Student: The target is bacterial S-adenosylmethionine decarboxylase proenzyme.

Target sequence: MDLLSSRSRGGCNGNVQFDLDMVTYEREKRSVMNTLGRHILGDLWNCDVSCLEDIDYVEKLFVRAALKAGAEVREVAFHKFAPQGVSGVVLISESHLTIHSFPEHGYASIDIYTCGDHLQPEEAFHTIVEGLKCRKYDINEIRRGAVFNT

Starting minibinder sequence: MSIPAAAALRKELEQLYIDSDSLDLPEILRFRRLFQRAHRRERRRSRREARRAGDRALEANVEREFSELANSIETYFNKMIRQYRKRQRAQ

Predicted starting complex, target first:
């Protein structure tokens, strides 16, 4: 009864670095993103209100988002407003992430500005959406440093 | 201009910070001392390497990056202590 003698995962995983399809994909991705900066604007609706009100949670979430994007964090400044709402910024080596929260509306406006081909601002965006338990969002990306239109 | 040892220690500091809600005060203070010692050691090593290379611009950058890191260490640990005290009062 050898129906389960799986040919198992023989094979060494040490050669994943030579995947030609992946190398081609990364080259093309870098070429398409050859602008000075990427600016992601997010409108996050139906967020968890307790998360939006917790300045310490929001601050740690945004630092985590910056790290997920591959960014180097330089400064962090967050303030809580009366009666509610958090505004904050994470300065990274070549840009920033920001939030303004409106817990009374279950809403936060965020922006993620990155300069550098090695950064993945979409990873930061998804980290924030997940961390705020956002159930509805609008996202718009603006490429900054476009060529002249002459 | 990034200094590898400073950048690595900064990343470790940030990782500790985002995961710090589980720490009690003795643990926070112990980590602060560990980061302060690591900062001194890595600053001395980086400064020595820059001097051996004869690169004055690199020496200046080492001092700047480690000065900023020292400020970050103080800032993050002060935040962790304040957040711990806040959790203790939120019984």
């Amino acid at each position: 009864m050898d129906l389960l003698s799986s040919r198992s995962r023989g094979g060494c995983n040490g050669n994943v670095q030579f995947d030609l399809d992946m190398v081609t994909y990364e080259r093309e991705k870098r070429s398409v993103m050859n602008t000075l900066g990427r600016h992601i604007l997010g409108d996050l609706w139906n967020c968890d209100v307790s998360c939006l009100e917790d300045i310490d949670y929001v601050e740690k979430l945004f630092v985590r988002a910056a790290l997920k994007a591959g960014a180097e964090v330089r400064e962090v400044a967050f303030h809580k407003f009366a009666p509610q709402g958090v505004s904050g910024v994470v300065l990274i080596s070549e840009s920033h992430l920001t939030i303004h929260s409106f817990p009374e509306h279950g809403y936060a406006s965020i922006d993620i500005y990155t300069c550098g081909d090695h950064l993945q601002p979409e990873e930061a965006f998804h980290t924030i959406v997940e961390g705020l338990k956002c159930r509805k969002y609008d996202i718009n990306e603006i490429r900054r440093g476009a060529v002249f239109n002459t | 201009m990034s200094i590898p040892a400073a950048a690595a220690l900064r990343k470790e500091l940030e990782q500790l910070y985002i995961d710090s809600d589980s720490l009690d005060l003795p643990e926070i203070l112990r980590f602060r001392r560990l980061f302060q010692r690591a900062h001194r050691r890595e600053r001395r090593r980086s400064r020595r390497e820059a001097r051996r290379a004869g690169d004055r611009a690199l020496e200046a950058n080492v001092e700047r990056e480690f000065s900023e890191l020292a400020n970050s260490i103080e800032t993050y640990f002060n935040k962790m202590i304040r957040q711990y005290r806040k959790r203790q009062r939120a019984q």

Tutor: Every structure and outcome here is a computed prediction, not a laboratory measurement.

Student: Hypothetically, would swapping the binder's Arg10 to Tyr make binding worse or better?

Tutor: Much worse, in the prediction. Arg10, on the binder's first helix, lies near the target's Arg74, so removing a positive charge might look helpful. Yet the mutant has no reliable placement on the target, and the starting contacts don't explain why.

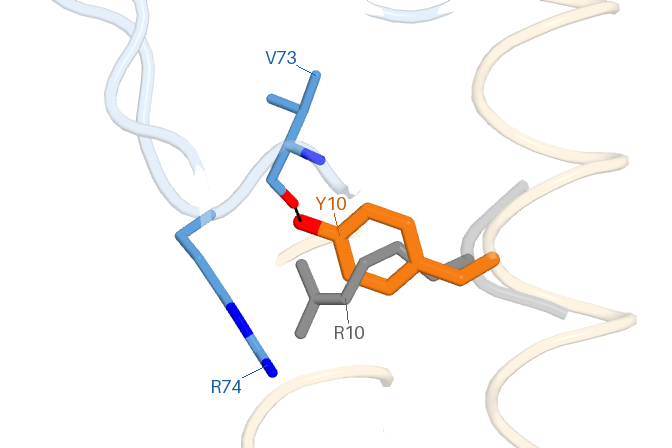
Arg10 to Tyr near target Val73 and Arg74, with the old side chain gray, the new one orange and target residues blue. Throughout, dashed lines are the polar contacts of just the one model drawn; the text follows the consensus of the predictions, so the two can differ.

Student: What verdict would you give Ser20 to Arg with Asp21 to Asn?

Tutor: Unfavourable; predicted binding drops sharply. In the first helix, Ser20 hydrogen-bonds to target Lys60 and Asp21 forms a salt bridge with it. The mutant finds no convincing fit, perhaps because it removes a negative charge and adds a positive one beside that lysine.

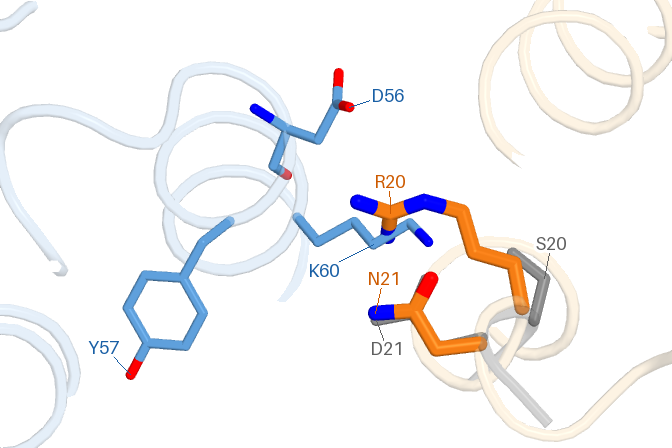
Ser20 to Arg and Asp21 to Asn, laid onto the parent's pose, near target Asp56, Tyr57 and Lys60.

Student: What does Glu12 to Arg do to affinity?

Tutor: It raises predicted affinity greatly, and this mutant becomes the parent sequence for further swaps. Neither residue at this first-helix position makes lasting contact with the target, so the contacts offer no explanation. An indirect effect of charge is possible.

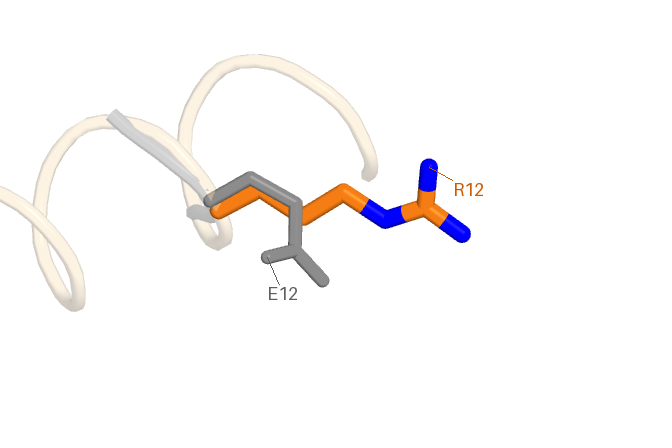
Glu12 to Arg, with no target residue close enough to draw.

Student: Would Asp21 to Leu make binding worse or better?

Tutor: Much worse, as modelled. Leucine cannot replace the aspartate's salt bridge to target Lys60, and the binder's position becomes uncertain. Both mutants lacking Asp21 fare badly, which suggests that its charge matters.

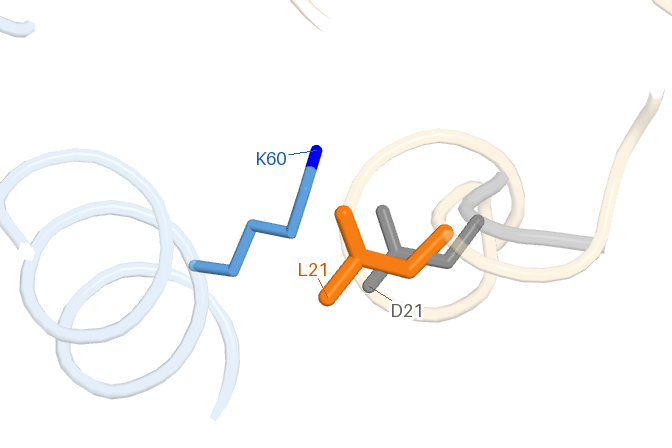
Asp21 to Leu beside target Lys60.

Student: How would you judge Ser20 to Glu with Lys86 to Tyr?

Tutor: Unfavourable; computed binding falls steeply, with no dependable arrangement of the complex. The parent's Ser20 hydrogen-bonds to target Lys60, while Lys86, on the binder's third helix, pairs with target Asp56. Glutamate might seem to suit a lysine, but tyrosine gives up a salt bridge, and either swap could be responsible.

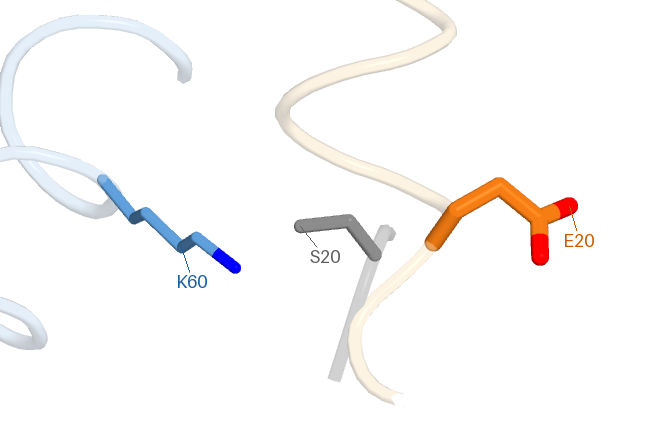
Ser20 to Glu beside target Lys60.

Student: What do Arg10 to Gln and Ile18 to Trp do to affinity?

Tutor: They lower predicted affinity greatly. Ile18, in the first helix, nestles against target Lys60, Val63 and Arg64, with a backbone hydrogen bond to the last. Tryptophan may be too bulky for that helical surface, but the mutant cannot be placed reliably, and it also loses Arg10 near target Arg74.

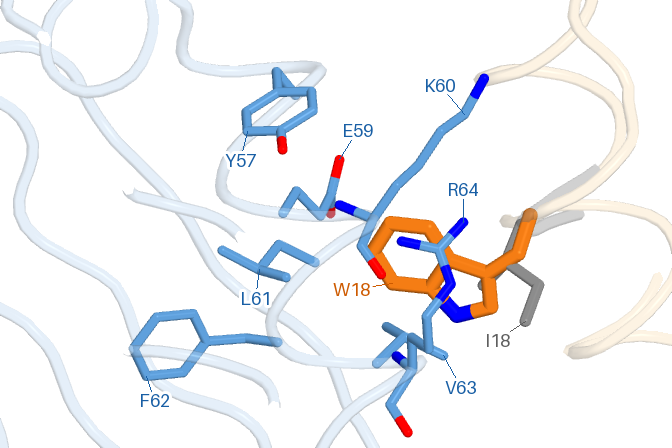
Ile18 to Trp, laid onto the parent's pose, among target residues including Lys60, Val63 and Arg64.

Student: Would the binder do worse or better with Glu14 to Gln and Tyr17 to Asn?

Tutor: The prediction is much worse, with no clear binding position. On the first helix, Glu14 rests against target Leu67 and Val73, while Tyr17 lies against target Glu59 and Lys60 and hydrogen-bonds to that glutamate. Asparagine probably lacks the ring's reach, though the two swaps aren't separated.

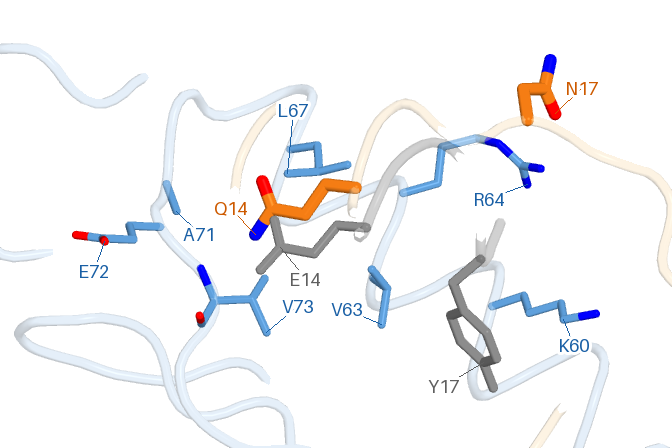
Glu14 to Gln and Tyr17 to Asn, laid onto the parent's pose, near target residues including Lys60, Leu67 and Val73.

Student: What is your verdict on Glu14 to Met with Tyr76 to Asn?

Tutor: Favourable; predicted binding goes up. Met14 keeps the contacts with target Leu67 and Val73 and adds target Val63, a hydrophobic patch that plausibly prefers an uncharged partner. In the third helix, Tyr76 only grazes target Val63, Val73 and Val76, and Asn76 makes no lasting contact.

Elsewhere, binder Glu65 no longer sits close to the like-charged target Glu72, while binder Gln83 loses its hydrogen bond to target Asp56. Neither swap can take sole credit, and both join Arg12 in the parent sequence.

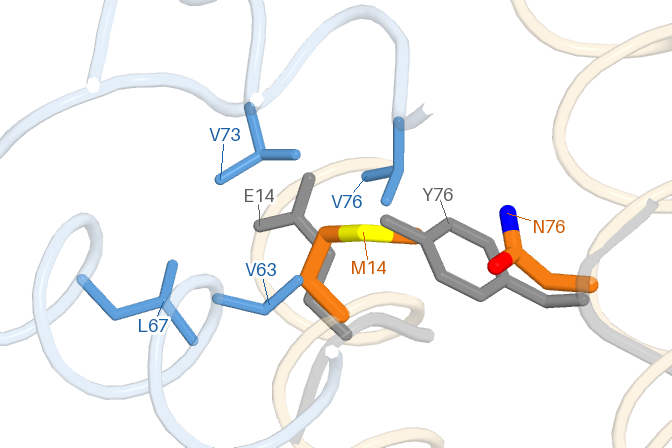
Glu14 to Met and Tyr76 to Asn near target Val63, Leu67, Val73 and Val76.

Student: How does Glu63 to Arg in the binder affect affinity?

Tutor: Not meaningfully; predicted affinity holds steady. This third-helix position has no persistent target contact with either side chain, so reversing a charge away from the interface doesn't always help. The parent sequence keeps Glu63.

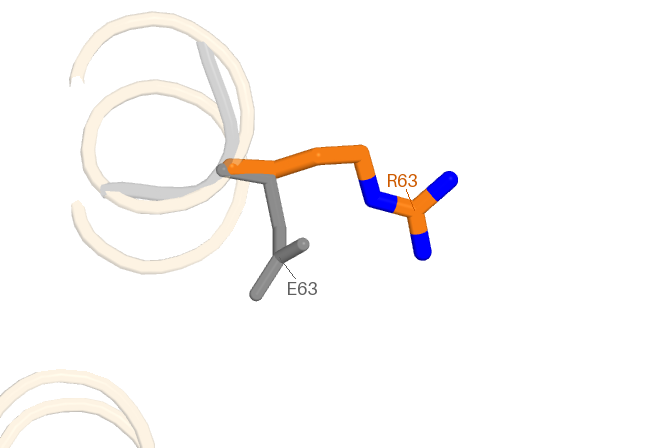
Glu63 to Arg, with the old binder laid onto the new pose and no target residue close enough to draw.

Student: Hypothetically, would Ile18 to Val with Asp19 to Leu be worse or better?

Tutor: Much worse for predicted binding, and the binder sits differently. Val18 loses the isoleucine's contacts with target Lys60, Val63 and Arg64. Next door, Leu19 leans on target Val63 and Arg64, replacing Asp19's salt bridge to that arginine. The new packing apparently doesn't repay the losses.

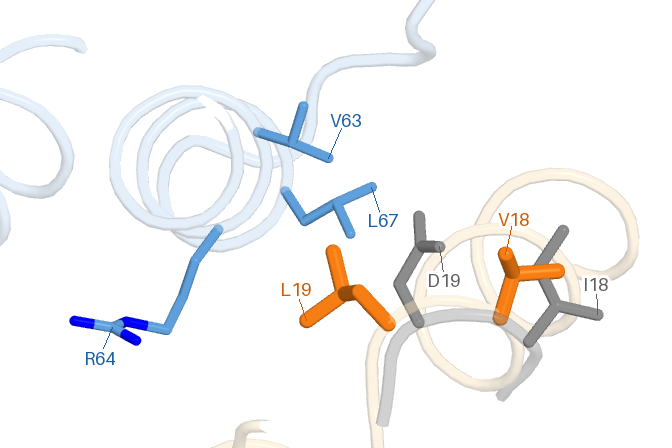
Ile18 to Val and Asp19 to Leu near target Val63, Arg64 and Leu67, with the old binder laid onto the new pose.

Student: What verdict goes to Tyr17 to Arg with Asp21 to Tyr?

Tutor: Unfavourable; expected binding plunges, and no trustworthy complex emerges. The swaps remove the ring that hydrogen-bonds to target Glu59 and rests on target Lys60, along with the aspartate paired to that lysine. Arginine might also repel the lysine, though the individual costs are unknown.

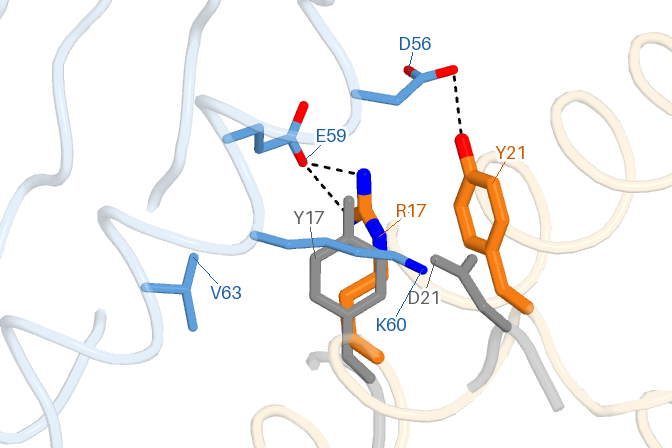
Tyr17 to Arg and Asp21 to Tyr near target Asp56, Glu59, Lys60 and Val63.

Student: What happens to affinity with Ile18 to Val and Lys79 to Phe?

Tutor: Predicted affinity falls a long way. This time Val18 keeps the contacts with target Lys60, Val63 and Arg64. In the third helix, however, Lys79's salt bridge to target Glu59 gives way to a phenylalanine that just brushes target Asp56. Binder Glu65 also returns near target Glu72. The lost bridge is a plausible cause, but valine appears in two poor mutants and may contribute.

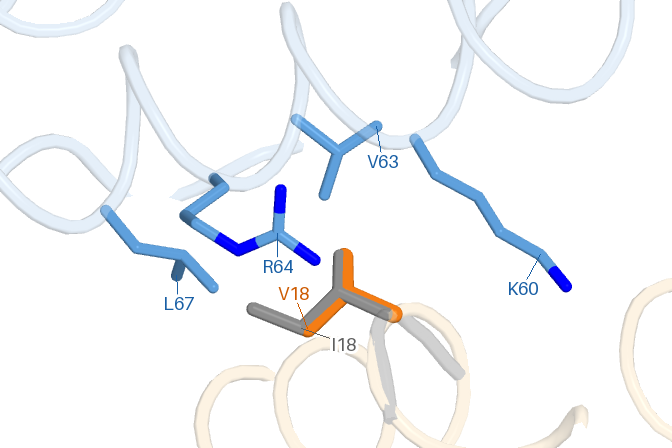
Ile18 to Val near target Lys60, Val63, Arg64 and Leu67.

Student: Would Ala7 to Asp with Arg10 to Tyr leave binding worse or better?

Tutor: Much worse, as computed. Ala7, in the first helix, hardly reaches target Glu72, whereas Asp7 forms a salt bridge with target Arg74. Tyr10 lies against that arginine too. But Arg10's packing and salt bridge with target Glu72 disappear, as does binder Glu68's bridge to target Arg74. One new charge pair seems not to make up for those it costs.

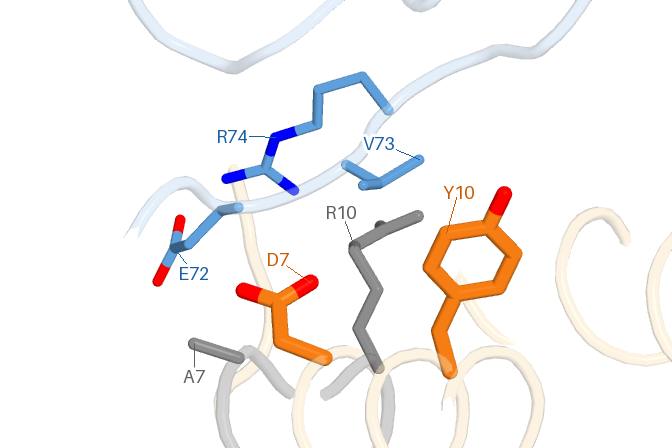
Ala7 to Asp and Arg10 to Tyr near target Glu72, Val73 and Arg74.

Student: How would you rate Met14 to Asn with Asn76 to Tyr?

Tutor: Favourable; modelled binding rises, and both swaps enter the parent sequence. Asn14 keeps methionine's contacts with target Val63, Leu67 and Val73 and adds a hydrogen bond to the backbone of that Val73, in a loop. A small amide may suit this spot by offering both packing and a polar partner. Tyr76 regains its light touch on the target's valines.

Binder Arg10 trades its salt bridge with target Glu72 for a hydrogen bond to the backbone of target Arg74. Binder Tyr17 gains packing against target Glu59, and binder Gln83 recovers its bond to target Asp56, so the benefit may be shared.

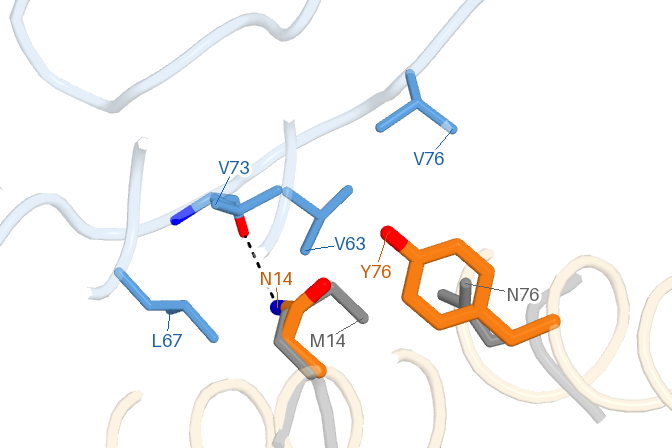
Met14 to Asn and Asn76 to Tyr near target Val63, Leu67, Val73 and Val76.

Student: What do Ala7 to Asn and Arg10 to Val do to affinity?

Tutor: They cut predicted affinity sharply. Asn7 gains a hydrogen bond to target Arg74, and Val10 still touches target Glu72, now joined by binder Lys11. However, Arg10's packing and backbone bond with target Arg74 are gone, as is binder Asp19's salt bridge to target Arg64. Valine may lack the reach and polar tip needed here.

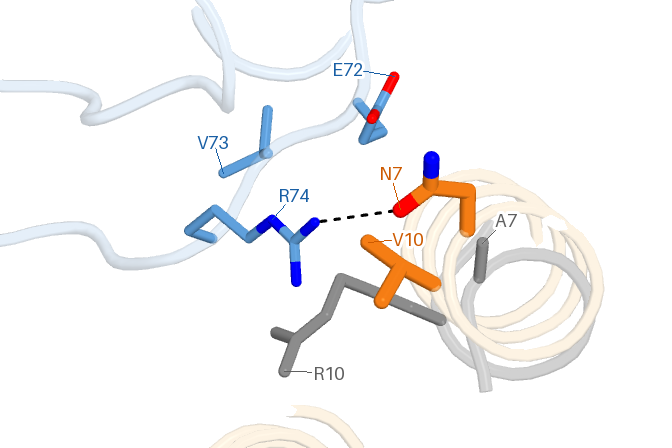
Ala7 to Asn and Arg10 to Val near target Glu72, Val73 and Arg74.

Student: Would Arg10 to Tyr with Arg82 to Gln make binding worse or better?

Tutor: Much worse, by prediction. Tyr10 lies against target Arg74 but lacks arginine's bond to that backbone and its contact with target Glu72. In the third helix, Gln82 drops Arg82's salt bridge to target Asp56, and binder Asp19 again loses target Arg64. Losses at several sites probably add up.

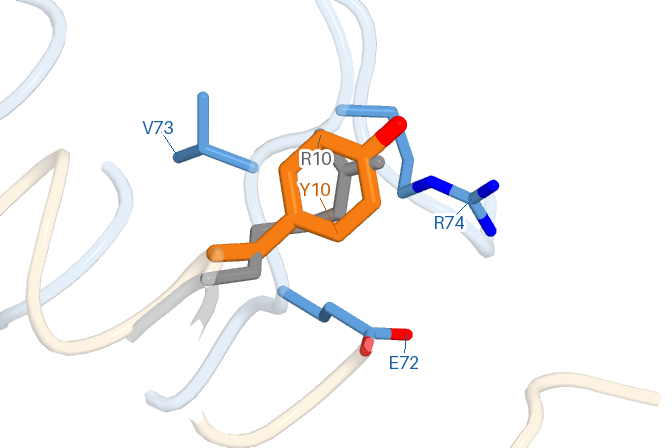
Arg10 to Tyr near target Glu72, Val73 and Arg74.

Student: Which design comes out best overall?

Tutor: The current parent sequence, with Glu12 to Arg and Glu14 to Asn as its net changes. It is predicted to bind far better than the start, with a confidently modelled interface.

Final sequence: MSIPAAAALRKRLNQLYIDSDSLDLPEILRFRRLFQRAHRRERRRSRREARRAGDRALEANVEREFSELANSIETYFNKMIRQYRKRQRAQ

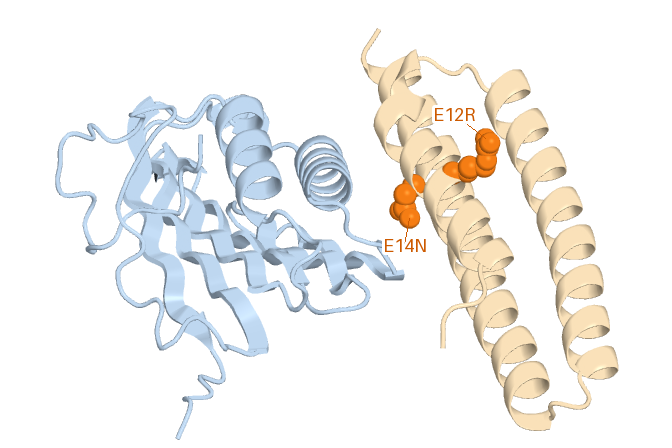
The whole final complex, with the target pale blue, the binder pale orange and the side chains that differ from the start as orange spheres.

Student: So what does this target want from a binder?

Tutor: The predictions favour a first helix with an uncharged residue at 14, preferably asparagine, against target Val63, Leu67 and Val73, and with Tyr17 and Ile18 along the target's helical surface. Around these, binder Asp19 pairs with target Arg64, while Ser20 and Asp21 hold target Lys60. Binder Arg10 reaches target Glu72 and Arg74, and every mutant replacing it fares badly despite the nearby like charge. Arg12 is favoured too, without a direct contact.

On the third helix, they favour complementary polar side chains: Glu65 and Glu68 for target Arg74, Lys79 for target Glu59, and Arg82, Gln83 and Lys86 for target Asp56.

They discourage trading salt bridges for hydrophobic side chains, replacing Tyr17 or Ser20, and resizing Ile18. Much of that evidence comes from paired swaps, so the firmest advice is to keep Arg10, Arg12 and Asp21.